# Side-chain replacements at a nanobody interface with UPF0235 protein MBEBAB_0597

The target was UPF0235 protein MBEBAB_0597: MTRLTVRLTPRGGADCIDGWETDAGGRPVLKVRVRAAPTDGQANAGLLVLIARTLKIPKSDVALARGASARVKTLEITGLSEAEIRARLDLDG

The starting binder was a nanobody: QVQLQESGGGLVQAGGSLRLSCAASGFTVSSGLMGWYRQAPGKEREFVAAINRRGNTYYADSVKGRFTISRDNAKNTVYLQMNSLKPEDTAVYYCAALAAVDGEPSIYWGQGTQVTVSS

Residues are numbered sequentially along each chain, not by an antibody scheme. All structures and binding outcomes were computed, and none was tested by experiment.

The starting site centred on a helix near the target's C-terminus. Binder framework residue F47 lay against target A83 and E84, while binder Y37 hydrogen-bonded to target E84 and R88. The binding loops contributed L33 (CDR1), Y58 (CDR2), and L98 and P105 (CDR3), the last two reaching target K56. Each variant was made from, and compared with, the best design so far, termed the working design.

## CDR2 and the target's tail

The first variant combined R53Y, Y58M and V101Y. Only Y58 had held steady contacts, with target R86 and A87. After these replacements, the binder showed a large loss in predicted affinity. No reliable pose emerged, possibly because the helix contact needed the tyrosine ring.

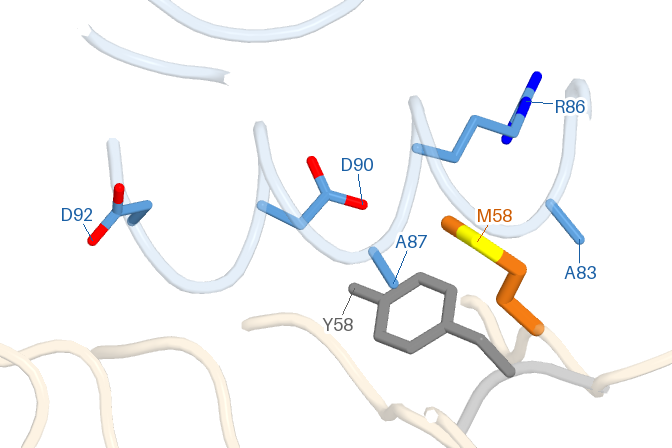
Y58M beside target R86, A87 and D90, with the old side chain in gray, the new in orange and target residues in blue. In every panel, a dashed line is a polar contact in that particular model; a bond that most other predictions lack is treated as absent in the text.

R54H and V101I replaced an arginine that grazed target G93 and a valine with no steady partner. The binder was expected to bind more tightly, and this variant became the working design. H54 hydrogen-bonded to the backbone of target D90 and rested against D92, while binder R53 and N56 gained contacts with target D90 and L91, respectively. Since I101 remained unengaged, histidine was the likelier contributor, though it was not tested alone.

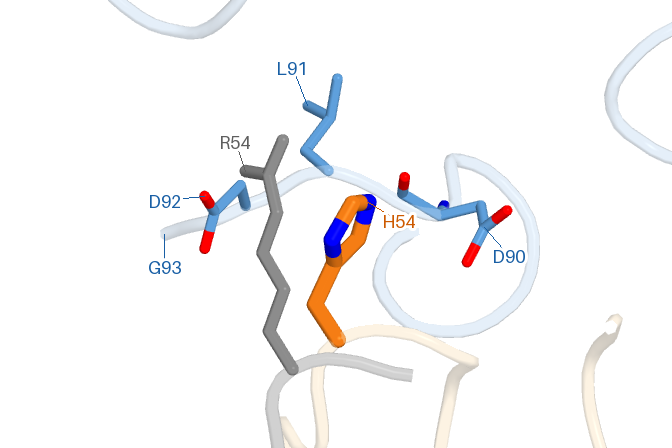
R54H beside target D90, L91, D92 and G93.

N52F and P105E came next. N52 had touched target D90 and bonded to the L91 backbone, and P105 had lain against target K56. The prediction flagged a large loss of affinity. The binder could not be placed with confidence; phenylalanine may have been too bulky for this polar spot.

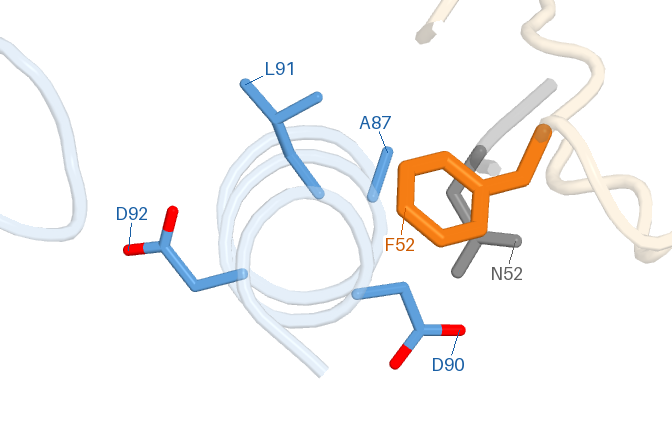
N52F near target A87, D90 and L91.

R53M and I107Y altered an arginine salt-bridged to target D90 and an isoleucine just reaching target R88. With both in place, the modelled binder plausibly bound much worse. Y107 hydrogen-bonded to target R88, but the pose shifted, and binder H54, N56 and L98 lost contacts. The new bond apparently could not offset those losses and the missing charge pair.

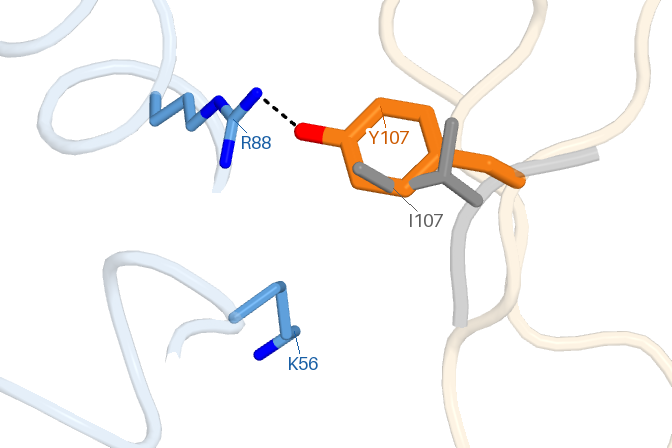
I107Y near target K56 and R88.

R53K, N56D and P105L changed the binder's partners for target D90, the L91 backbone and K56, respectively. Introducing them gave far looser predicted binding. No dependable pose remained, although an aspartate close to the target's acidic tail could have been repelled.

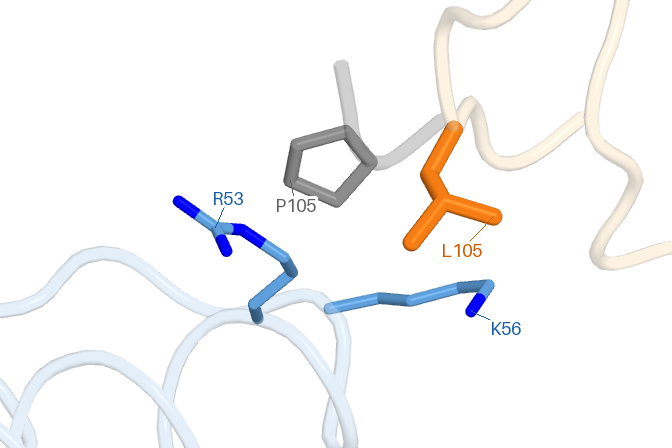
P105L near target R53 and K56, with the variant laid onto the working design's pose.

## The helix face and its rim

L33F was paired with H54L. L33 had rested on target A87 and R88, and H54 had engaged target D90 and D92. After the change, computed affinity fell relative to the working design. F33 kept the same partners, whereas L54 had none and binder R53 and N56 lost tail contacts, suggesting that leucine was a poor match for the polar tail.

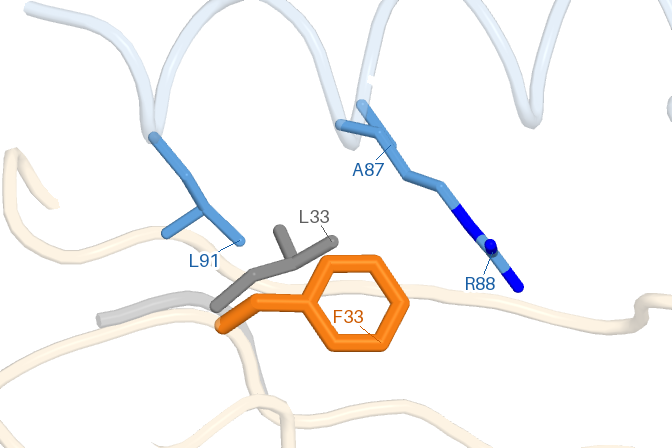
L33F beside target A87, R88 and L91.

Y58E and I107Y replaced the ring lying on target R86 and A87 and the isoleucine skimming R88. The binder was expected to bind far less tightly. It adopted a different pose, with E58 at target R66 and G67 and Y107 at target G41 and N44. The move suggested that the original site no longer suited it.

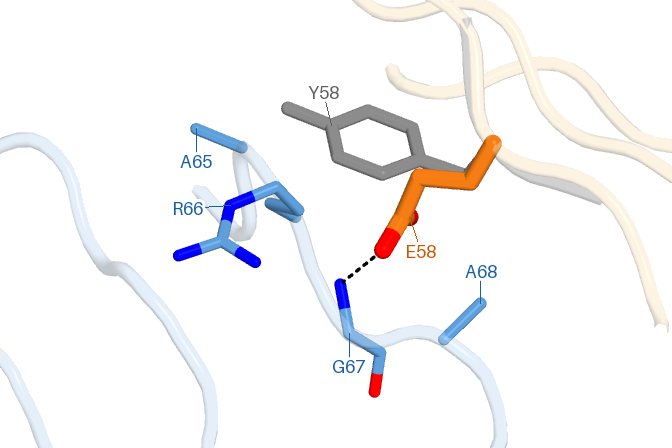
Y58E near target R66 and G67, with the earlier binder laid onto the variant's pose.

Y59S and A99Y involved peripheral residues: Y59 scarcely reached target A83, and A99 had no steady contact. The calculation signalled a loss of affinity. Y99 only brushed target K56 and L91. The pose shifted, so that binder Y58 gained a hydrogen bond to target D90 while binder R53 lost its salt bridge there. Residues at the rim evidently could influence how the loops sat.

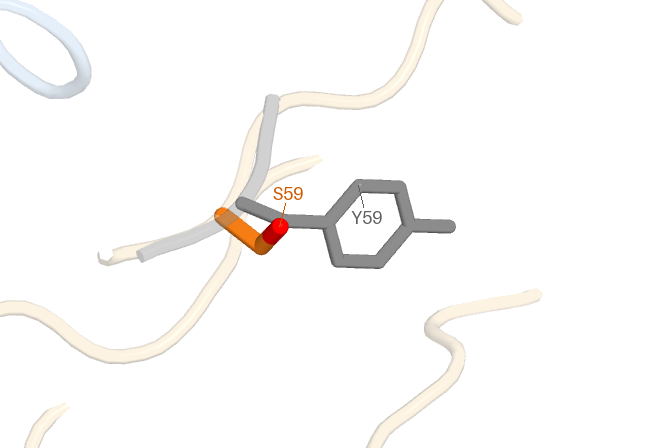
Y59S, with no target residue close enough to be drawn.

L33W and N52K enlarged one side chain facing target A87 and R88 and another facing target D90 and L91. With these in place, binding was predicted to be much worse. No trustworthy pose was found. Crowding at either position may have outweighed any attraction between lysine and the acidic tail.

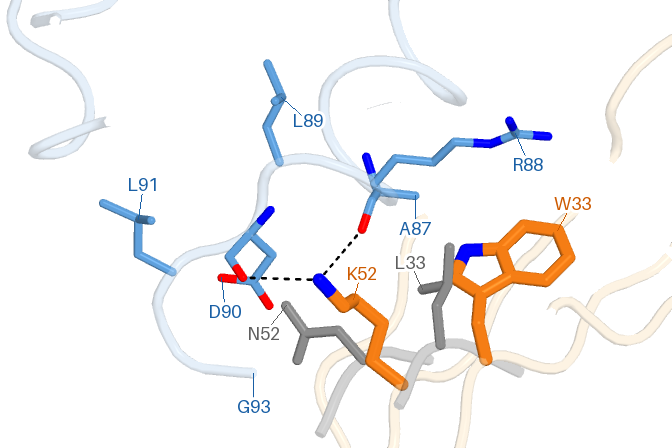
N52K and L33W near target A87, R88, D90 and L91.

N52D and Y58V exchanged the asparagine at target D90 and L91 and the tyrosine on target R86 and A87. Their introduction led to much looser modelled binding. The pose was unresolved; repulsion between carboxylates and loss of the ring's broad surface were both reasonable explanations.

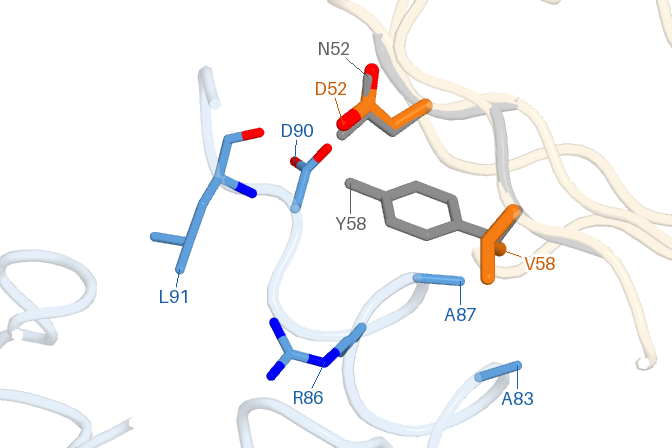
Y58V and N52D near target R86, A87 and D90, overlaid on the working design's pose.

Y58Q and L98E altered the same tyrosine and the leucine lying against target K56 and R88. After these replacements, predicted affinity dropped sharply. No convincing placement was obtained. Glutamate might seem suited to two basic neighbours, but lysine and arginine also have long hydrocarbon stems, which leucine may have covered better.

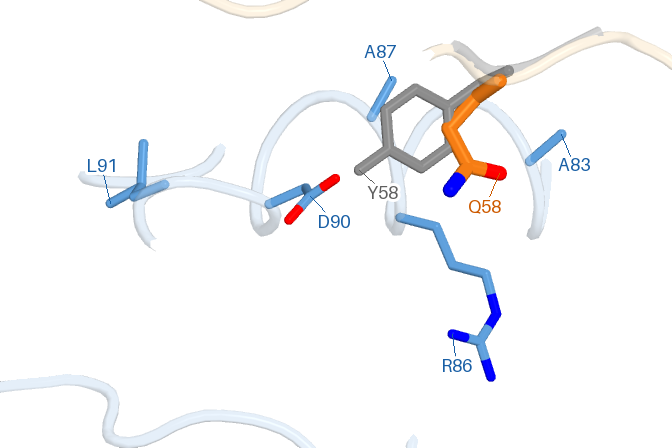
Y58Q beside target R86, A87 and D90.

## The surroundings of target D90

N52S and P105S put serines where asparagine had met target D90 and L91 and proline had met target K56. The binder was expected to bind more tightly, and both replacements were carried forward. Binder S52, H54 and N56 all hydrogen-bonded to target D90, although binder R53 lost its salt bridge and S105 only grazed target K56. The smaller residue at 52 may have let these donors gather around the carboxylate, but its effect was not isolated.

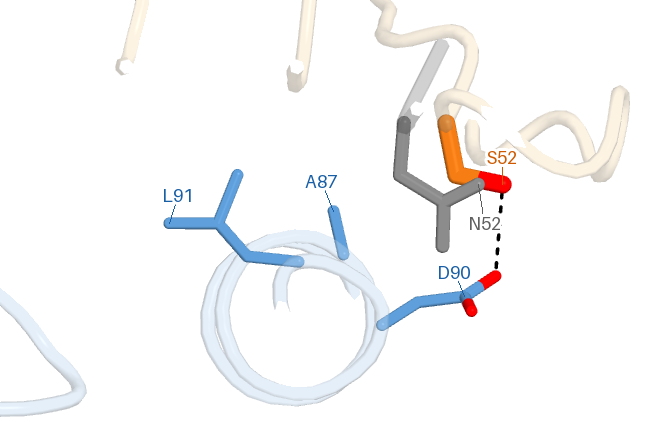
N52S beside target A87, D90 and L91.

Y58H and I107Y followed. Y58 now bonded to target D90 as well as covering R86 and A87, and I107 lay against target K56. The prediction pointed to a large loss of affinity. H58 kept the helix contacts and the hydrogen bond, and Y107 bonded to target R88, but binder Y37 and H54 lost their bonds to target R88 and D90, respectively. The new tyrosine may have competed with Y37.

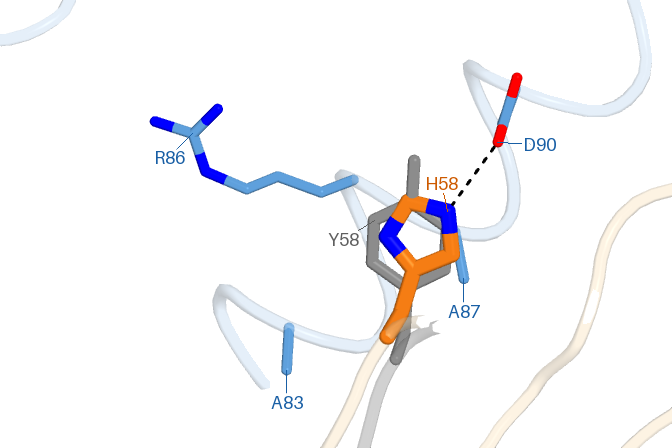
Y58H beside target A83, R86, A87 and D90.

S52D and Y58D replaced two hydrogen-bond partners of target D90, the tyrosine also covering the helix. With both aspartates present, the modelled binder plausibly bound far worse. It had no well-defined pose, as might follow from bringing two negative charges toward a carboxylate.

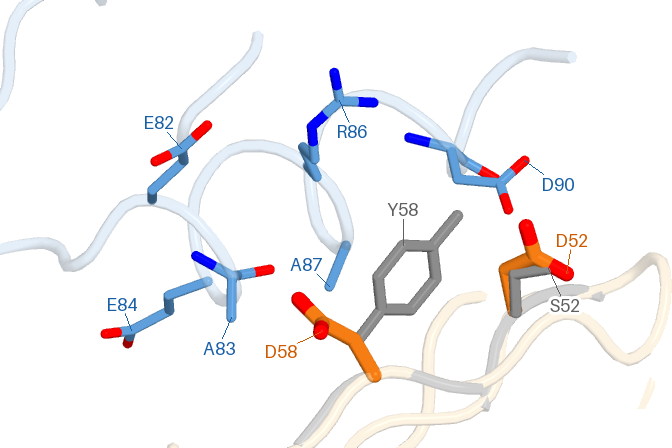
Y58D and S52D near target R86, A87 and D90, overlaid on the working design's pose.

R53N and Y58E changed an arginine in glancing contact with target L91 to G93 and the tyrosine spanning target R86, A87 and D90. Introducing them produced far looser computed binding. No pose could be assigned reliably. Target R86 offered a positive charge, but glutamate probably could not supply the ring's packing and would have faced D90.

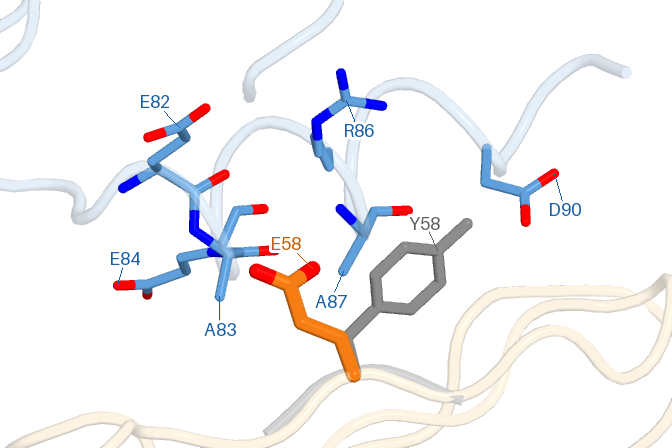
Y58E near target R86, A87 and D90, overlaid on the working design's pose.

## The loops facing target K56 and L91

G32A, L98I and A100V were made together. G32 had brushed target L91, A100 had rested on it, and L98 had contacted target K56 and R88. After these replacements, the binder showed a gain in predicted affinity and became the working design. I98 kept both partners, while A32 and V100 had no steady contact. Binder S105 gained a hydrogen bond to target K56, and binder H54 regained its packing against target D92. A subtle reseating of the loops was possible, but the contacts did not single out a cause.

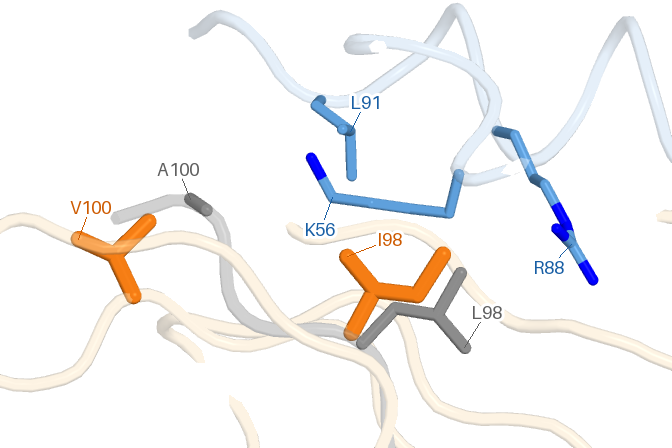
L98I and A100V near target K56, R88 and L91.

L33Y, S52L and S106D replaced the leucine on target A87 and R88, the serine bonded to target D90, and a serine grazing target K56. The binder was expected to bind much less tightly. Y33 additionally reached target L91, but D106 had no steady partner, and binder positions 52, 54 and 56 all lost their bonds to target D90. Leucine, whose side chain cannot donate a hydrogen bond, probably disrupted that cluster.

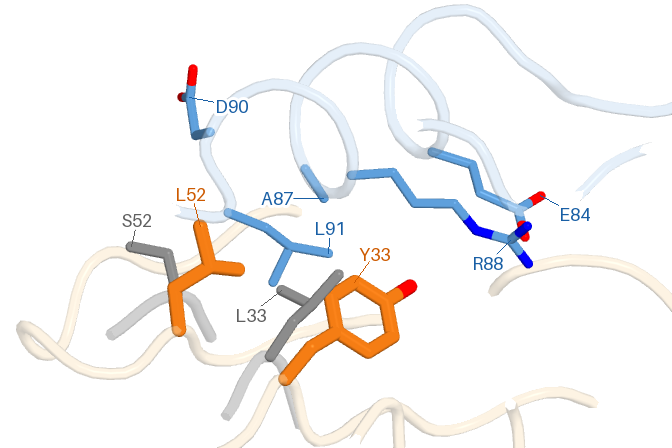
L33Y and S52L near target A87, R88, D90 and L91.

H54W and S106G changed the histidine bonded to target D90 and the D92 backbone, and the serine near target K56. The calculation indicated about the same affinity, so the working design was retained. W54 spread over target D90 to G93 and bonded to the L91 backbone, while G106 made no steady contact. Broader packing may have compensated for the histidine's bonds.

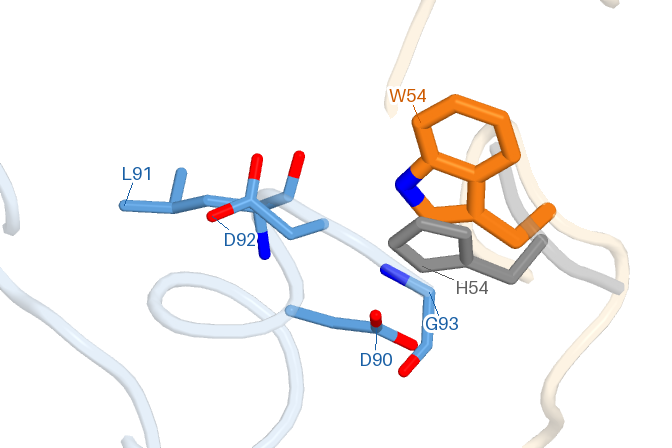
H54W beside target D90, L91, D92 and G93.

## The interface as a whole

The best design carried G32A, N52S, R54H, L98I, A100V, V101I and P105S. Its interface was modelled with confidence, and it was predicted to bind far better than the starting nanobody.

Its sequence was: QVQLQESGGGLVQAGGSLRLSCAASGFTVSSALMGWYRQAPGKEREFVAAISRHGNTYYADSVKGRFTISRDNAKNTVYLQMNSLKPEDTAVYYCAAIAVIDGESSIYWGQGTQVTVSS

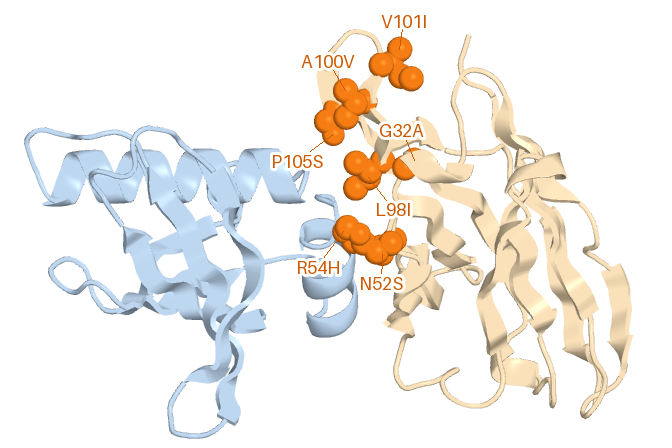
The final complex, with the target in pale blue, the binder in pale orange and the side chains that differ from the start as orange spheres.

Along the target's helix, the predictions favored binder L33, Y37, F47 and Y58, although the two framework residues were never varied. At the acidic tail they favored hydrogen-bond donors around target D90: a small serine at binder position 52, a nitrogen-containing ring at 54 (histidine, or apparently tryptophan), N56 and the Y58 hydroxyl, with binder R53 pairing with target D92. Beside target K56 and R88, they favored aliphatic side chains at binder positions 98 and 107 and accommodated serine at 105.

The predictions disfavored every variant that replaced binder Y58, put an aromatic ring at 33 or tyrosine at 107, placed a bulky or charged residue at 52, or added an acid to CDR2. Because replacements always came in groups, these are recurring patterns and not isolated effects. Together they favored a binder that covers the helix without crowding it and offers polar donors to the tail.